Biochemist: The target is a cupin domain-containing protein: MVDDSSDWPWPQSLDAVTAAPDSHIVLMENEQVRVVEVVILPGEKEPMHTHRWPSVMLVDRAARIRYYDEDENVAFESPEREANETAERSPPETEWMEPEPPHAVENIDTIPYHALRVELKNG

The starting nanobody, numbered sequentially like the target, is: EVQLVESGGGLVQPGGSLRLSCAASGFTFSRSDYIHWVRRAPGKGEELVARIYLFGGKTYYADSVKGRFTISADISKNTAYLQMNSLRVEDTAVYYCARAFGFQQGSTSLSDYHHWGQGTLVTVSS

Predicted complex (target, then binder):
Amino acid sequence: MVDDSSDWPWPQSLDAVTAAPDSHIVLMENEQVRVVEVVILPGEKEPMHTHRWPSVMLVDRAARIRYYDEDENVAFESPEREANETAERSPPETEWMEPEPPHAVENIDTIPYHALRVELKNG
Amino acid sequence: EVQLVESGGGLVQPGGSLRLSCAASGFTFSRSDYIHWVRRAPGKGEELVARIYLFGGKTYYADSVKGRFTISADISKNTAYLQMNSLRVEDTAVYYCARAFGFQQGSTSLSDYHHWGQGTLVTVSS
């Protein structure tokens, strides 16, 4: 059946909404898009998950994060803030996100991480 | 220790070609990595020249280098490359490779990267 499994080698059980449901909340879904709210509370680390579709991601509440790759290695960690910086100085960012192999994000900050992902099912 | 080491720079005449390499040690490139090439010219700030997403190999280039430069990677050799063709005097710079996170697509500052190298000098001069 799924011939495209060679193009996407991970099972549905690793989909973000399934594998990391506490941080990925579906706000709406149709045949073209899935809109997901991403919330990661201070000190929390997501379970390992994938994002199969490309997406437009709007981060409207940035937080310091640690990003773990599929081998559980830290691929990125936000720098510490300068002494005169506040957590609320980060402006909203909009990014195009390519599909992501297994990863997990840890919020290493004192404020929640919040984003919206508009996943594009037809690319 | 975790290192990125650039090589392949040198002196070349306008119209020439160079191939830069970026070898990783102390860690292994993974499919979730973005690799950037950033250059710093004398009297100028930093410029994002090219990047590649290792899952699927999608690339992006600065307008100033499109059609002349090609970024690539060989994960089995833990190395990324920048092929530079039709070089111009304005391409003279120190070239750095950096390991990046997806939200750094608009960033060109080396201070925003956890891992970058010491750079390799490219001089294009007649």

Structural biologist: All the structures and outcomes we discuss are computed predictions about the interface, not measurements.

Biochemist: What does F55Y do in the nanobody's CDR2?

Structural biologist: It is predicted to impair binding severely. F55 nestles among the target's W8, W10, P99 and P101, whereas the tyrosine variant cannot be placed reliably. An added hydroxyl may suit this largely nonpolar cluster poorly. The starting design remains our template.

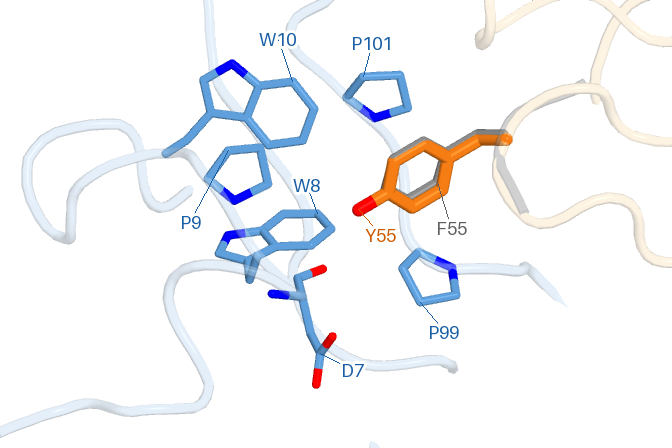
F55Y on the template's pose near target W8, W10, P99 and P101, with the old side chain gray, the new one orange and target residues blue. Only one of the repeated predictions is pictured each time, with dashes for its possible hydrogen bonds; only those that persist from model to model count as bonds in the text.

Biochemist: How about S32R/D33Y/Y34R/R99A?

Structural biologist: That step is predicted to be strongly deleterious. The three CDR1 residues originally just graze the target, while R99 in CDR3 leans on target A75. Larger side chains at 32 and 33 might crowd the interface, but without a dependable pose the cause stays open.

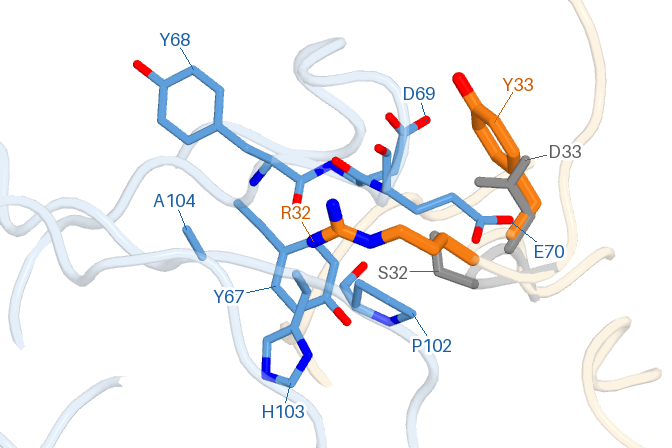
S32R/D33Y on the template's pose, near target Y67, D69 and E70.

Biochemist: And G106N, in CDR3?

Structural biologist: It is predicted to improve binding, and becomes the template. Glycine hardly reaches target E95, whereas asparagine hydrogen-bonds to it, plausibly because its amide offers the carboxylate a donor. Nearby, binder F103 gains contact with target F76, and binder F101 loses contact with target I65.

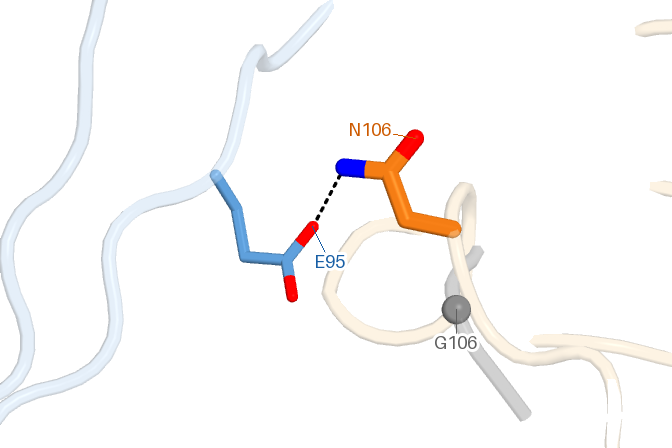
G106N beside target E95.

Biochemist: What happens with F55L?

Structural biologist: The variant badly underperforms in silico, with no trustworthy placement. Leucine is still hydrophobic, but lacks the flat ring that lies against target W8, W10 and P101. Taken with the tyrosine result, this suggests that the site prefers a side chain both aromatic and nonpolar.

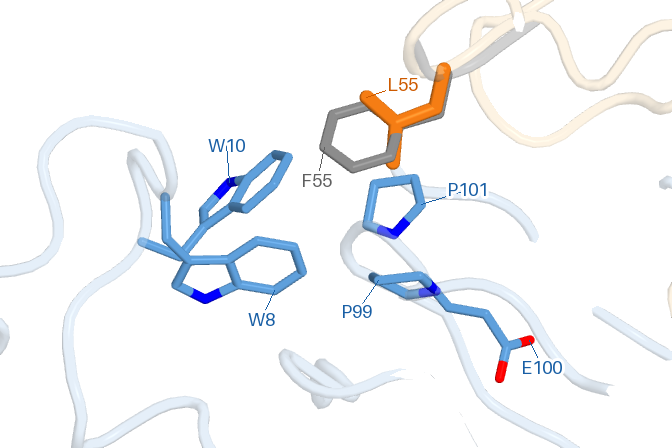
F55L on the template's pose, among target W8, W10 and P101.

Biochemist: What about S30Y in CDR1?

Structural biologist: It is predicted to be very damaging. Serine only brushes target D69, and the tyrosine variant has no well-defined pose. A bulky ring may fit poorly beside that acidic loop, though such a faint original contact explains little.

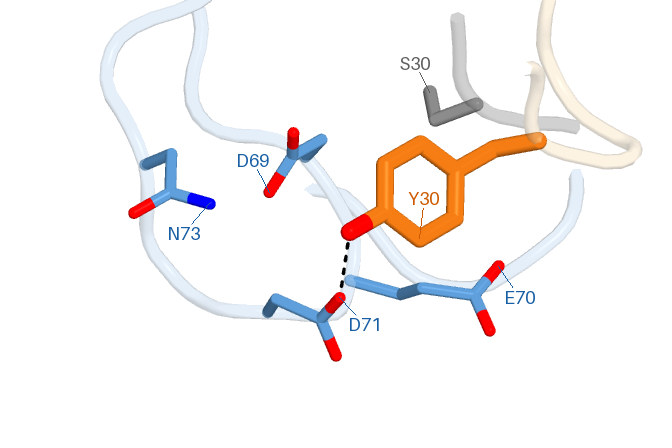
S30Y near target D69, E70, D71 and N73.

Biochemist: How does R31P/Y53R/K58N/H114Y fare?

Structural biologist: It is predicted to weaken binding greatly, leaving the placement uncertain. In the template, R31 lies against target W10 and forms a salt bridge with E70. Binder Y53 and K58 both meet target E98, the lysine through another salt bridge. H114, in CDR3, touches target F76 and hydrogen-bonds to the backbone of E77. Removing both charge pairs could be costly, but no change is isolated.

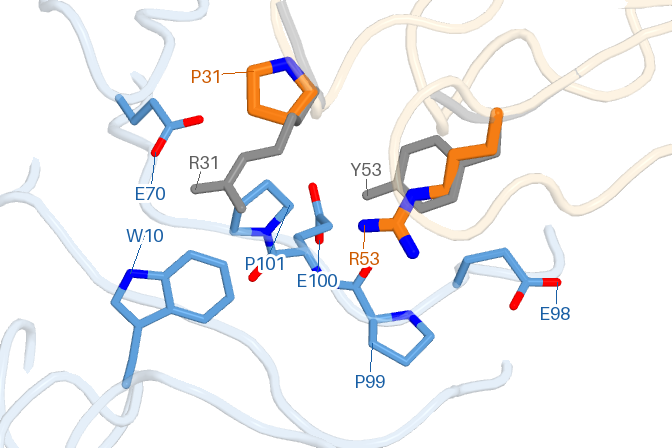
R31P/Y53R on the template's pose, near target W10, E70, E98 and P99.

Biochemist: And D33S/Y53R/F55Y/G57D?

Structural biologist: This combination is predicted to be highly deleterious, and yields no convincing complex. Binder D33 and G57 have no consistent target partners, but Y53 and F55 present two rings to the target loop running from E98 to P101. F55Y was already unfavorable alone, so it may contribute here.

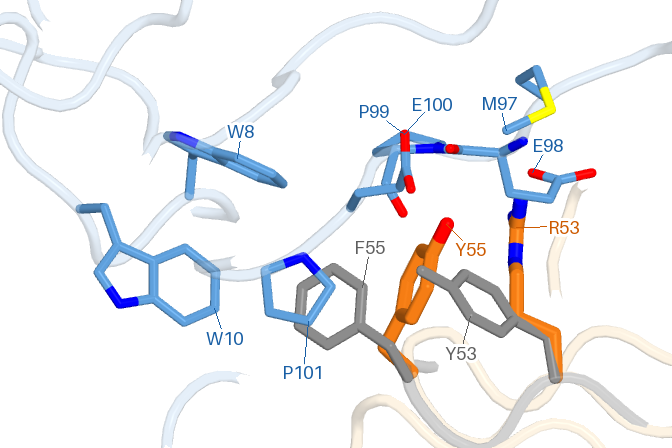
Y53R/F55Y on the template's pose, near target W8, W10, E98 and P101.

Biochemist: What comes of R31K/G102P/Q105P/H114L?

Structural biologist: It underperforms the template in silico by a wide margin. The step alters R31, which pairs with target E70, and G102, which skims target W96 and M97. It also replaces Q105 and H114, which hydrogen-bond to the target backbone at W96 and E77. The new pose is too uncertain to show which change matters.

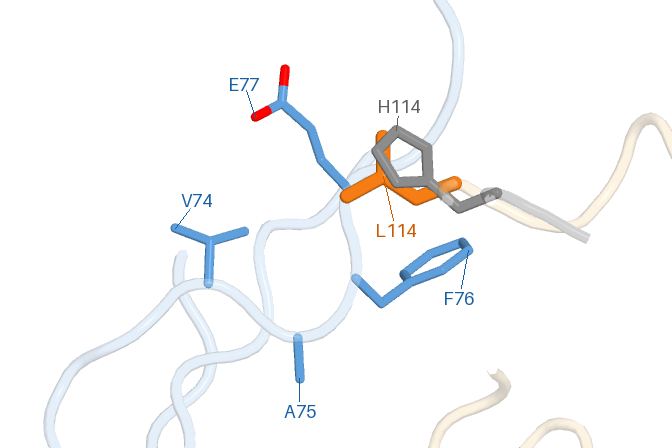
H114L beside target V74, A75, F76 and E77.

Biochemist: What about F29L/R31Y/K58S/N106G?

Structural biologist: Together they are predicted to impair binding sharply, and no reliable pose emerges. Binder F29 has no regular target contact, but the other changes remove the partners of three target glutamates: E70, E98 and E95. Poorer complementarity to this acidic surface is a reasonable inference.

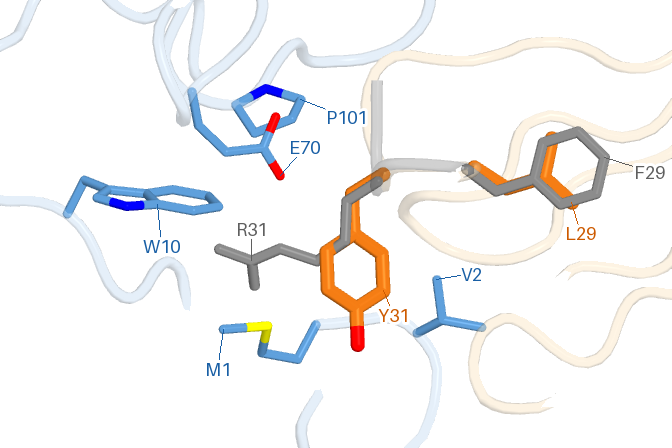
F29L/R31Y with target W10, E70 and P101.

Biochemist: And S30K/R31H/Y34K/F103L?

Structural biologist: That set is predicted to be severely damaging, with the complex left unresolved. Binder S30 and Y34 lightly touch target D69 and E98, so lysines might seem attractive. However, histidine at 31 is mostly uncharged, and leucine at 103 removes a ring resting on target I65 and F76. Adding positive charge near acids does not appear sufficient here.

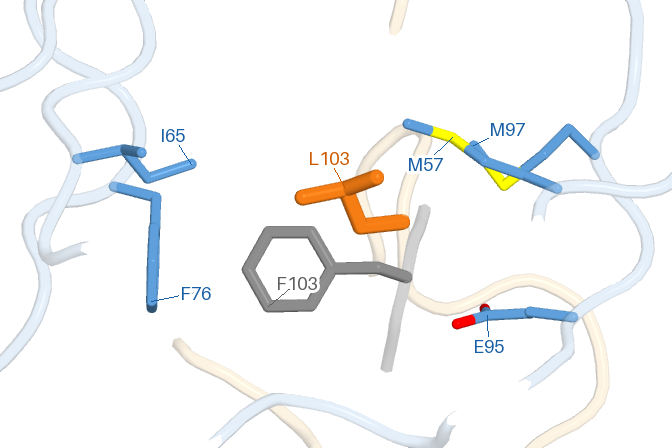
F103L among target M57, I65, F76 and M97.

Biochemist: What does F103N do by itself?

Structural biologist: It is predicted to weaken binding substantially. A small polar amide replaces the CDR3 ring next to target I65 and F76, and the variant finds no clear orientation. Asparagine may be a poor neighbor for those hydrophobic residues, although that need not mean a ring is required.

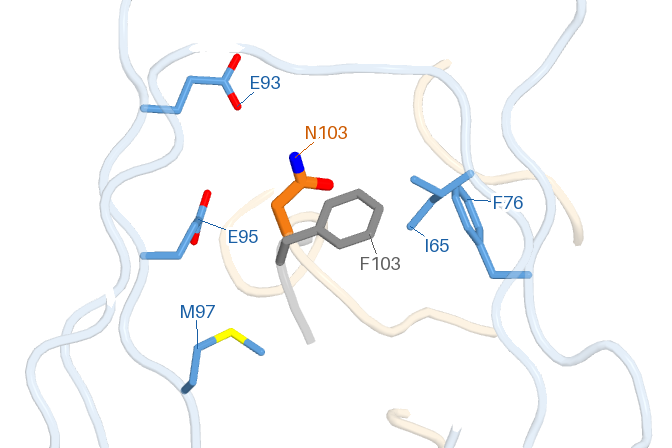
F103N on the template's pose, near target I65, F76, E95 and M97.

Biochemist: How does F29L/D33S/K58S/G102R turn out?

Structural biologist: It heavily underperforms in silico, without a credible pose. Binder F29 and D33 make no persistent target contacts. K58S removes the salt bridge to target E98, and G102R puts a long, charged side chain where glycine just reaches target W96 and M97. Either could hurt, as could altered CDR1 shape.

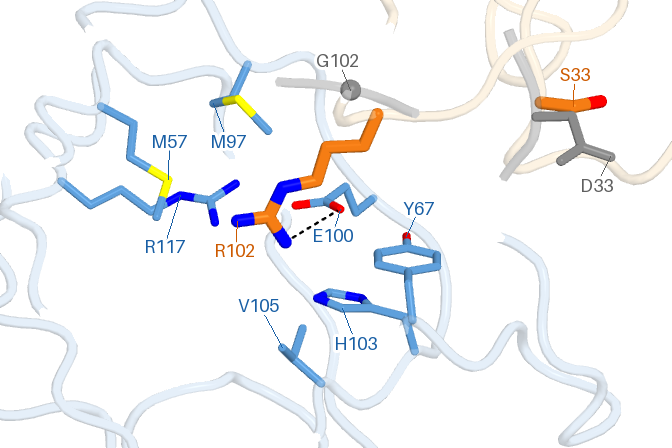
D33S/G102R near target M57, Y67, M97 and E100.

Biochemist: And G102P alone?

Structural biologist: This change is predicted to be beneficial, and joins G106N in the template. Glycine's glancing contacts with target W96 and M97 give way to a proline ring set against target E100. Proline also restricts the backbone, which may steady CDR3. Its earlier appearance in an unfavorable group shows how a combination can hide a useful change.

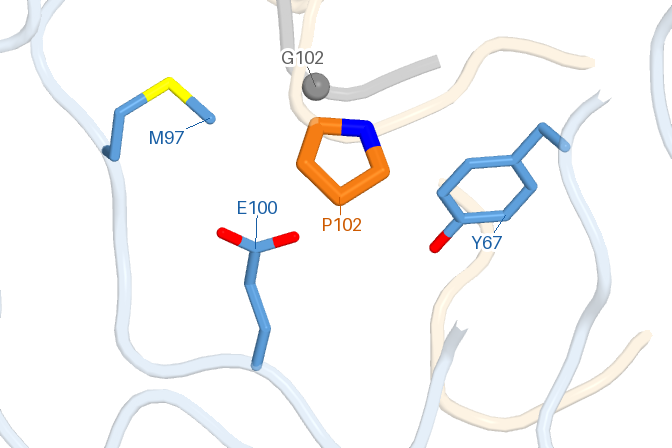
G102P with target Y67, M97 and E100.

Biochemist: What about S30D/Y53F/F55P/H114A?

Structural biologist: It is predicted to be markedly deleterious, and cannot be positioned with confidence. S30D brings a negative charge near target D69, and Y53F removes a hydroxyl that probably supplies the hydrogen bond to target P99's backbone. F55P and H114A remove aromatic rings that meet the target's tryptophans and F76, respectively. Their effects cannot be separated.

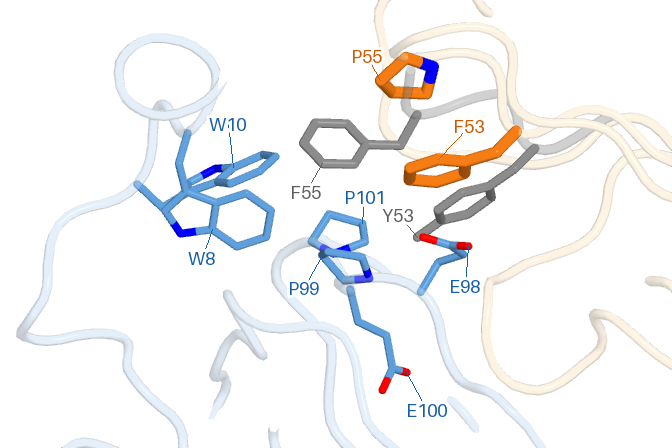
Y53F/F55P near target W8, W10, E98 and P99.

Biochemist: What is the effect of Y53H?

Structural biologist: Histidine there is predicted to impair binding greatly. Tyrosine lies along target E98 while hydrogen-bonding to the backbone of P99. The shorter histidine may be unable to do both, though its own placement is too doubtful to tell.

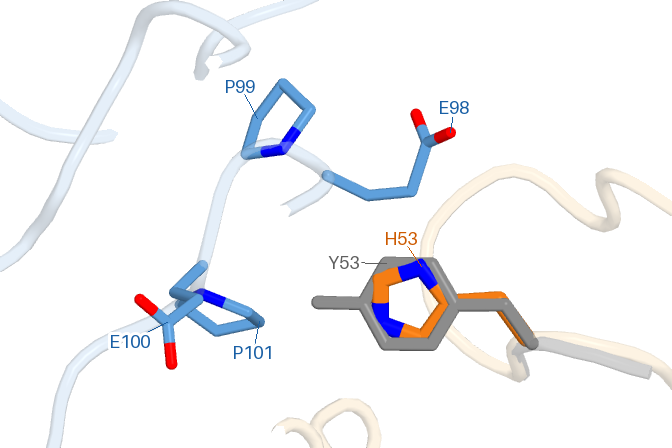
Y53H beside target E98, P99, E100 and P101.

Biochemist: And H114L on its own?

Structural biologist: It is predicted to be strongly damaging, so the template keeps histidine. Leucine still contacts target F76. Elsewhere, binder P102 gains target Y67 and M97, binder F103 trades target F76 for M57, and binder S32 loses target P101. The penalty may reflect this rearrangement in the present loop, since the contact at 114 does not explain it.

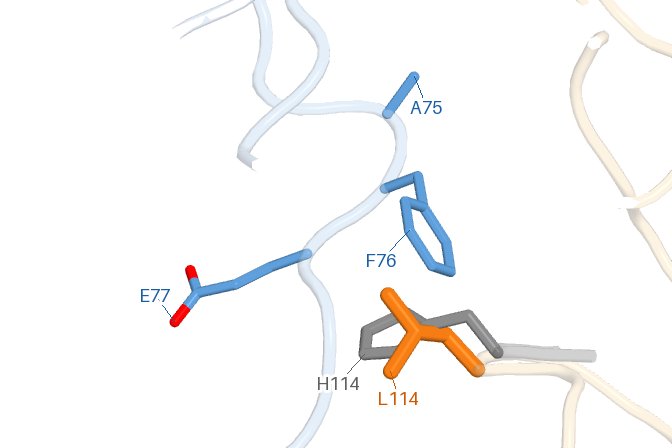
H114L near target A75, F76 and E77.

Biochemist: What happens with F103G/Q105P/S109R/H114L?

Structural biologist: This step is predicted to strengthen binding greatly, and all four changes enter the template. Where H114 met target F76, L114 now lies along V74, A75, F76 and E77. G103 gives up the ring's contacts with target I65, Y67 and F76, and only grazes E95 and M97. P105 exchanges glutamine's hydrogen bond to the target's W96 backbone for close contact with E95. R109 finds no consistent partner.

Beyond these positions, binder R99 gains a salt bridge to target D69, and binder S30 settles against the same residue. There are possible costs: binder D33 approaches that like charge, and binder F101 loses target A75.

Since H114L was unfavorable alone, context seems decisive. Perhaps glycine and proline reshape CDR3 so that leucine can fit along the target strand, but no single change earns the credit.

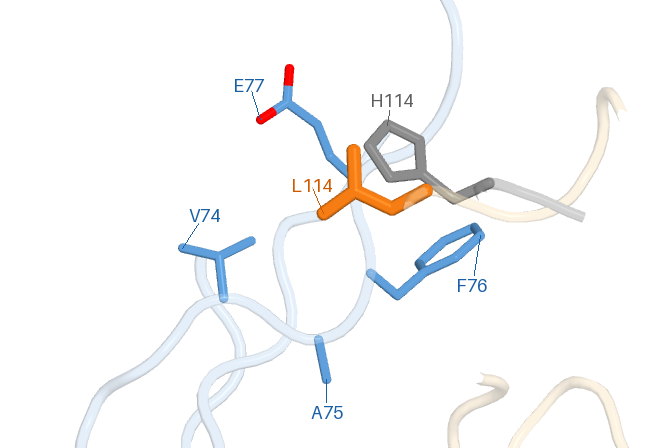
H114L alongside target V74, A75, F76 and E77.

Biochemist: How about R31Y/P105Q/N106Y/L114G?

Structural biologist: It underperforms considerably in silico and is not kept. Y31 touches target E70 and P101, but lacks arginine's salt bridge and its contact with W10. Y106 meets target E95 without asparagine's hydrogen bond, and G114 retains only a faint contact with target F76. Q105 recovers its bond to the target's W96 backbone, apparently too little to compensate.

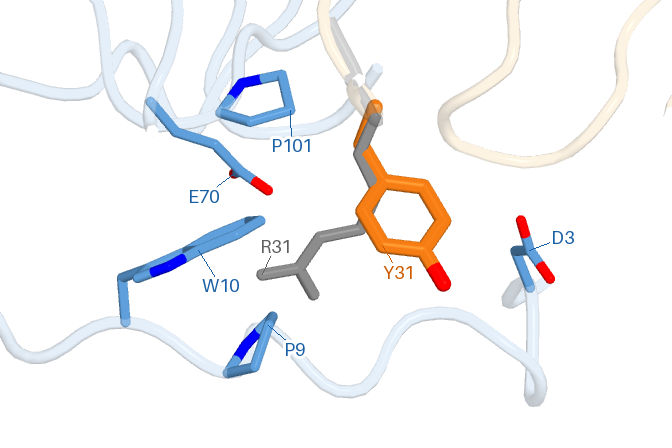
R31Y near target P9, W10, E70 and P101.

Biochemist: Which design comes out best overall?

Structural biologist: The one carrying G102P/F103G/Q105P/G106N/S109R/H114L, all in CDR3. It far outperforms the starting nanobody in silico, and its interface is confidently predicted: EVQLVESGGGLVQPGGSLRLSCAASGFTFSRSDYIHWVRRAPGKGEELVARIYLFGGKTYYADSVKGRFTISADISKNTAYLQMNSLRVEDTAVYYCARAFPGQPNSTRLSDYLHWGQGTLVTVSS

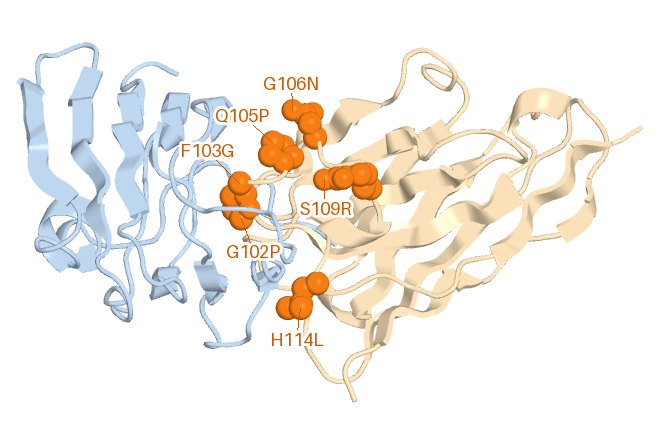
The whole final complex, with the target pale blue, the binder pale orange and side chains that differ from the start as orange spheres.

Biochemist: So what does this target want from a binder?

Structural biologist: The predictions favor hydrophobic contacts flanked by partners for the target's acids. In CDR2, they favor phenylalanine at 55 against target W8, P9, W10 and P101, and tyrosine at 53 against target E98 and the P99 backbone. Positive side chains at binder 31, 58 and 99 pair with target E70, E98 and D69, respectively, although none was changed alone. Asparagine at 106 supplies a hydrogen bond to target E95.

In CDR3, the favored arrangement sets F101 against target I65, Y67 and F76, and proline at 102 against target Y67 and E100. Leucine at 114 covers target V74 through E77, but is favored only in the company of G103, P105 and R109.

The predictions argue against tyrosine or leucine at binder position 55, histidine at 53, tyrosine at 30 and asparagine at 103. They also disfavor combinations that strip away the salt bridges, and introducing L114 without the accompanying loop changes.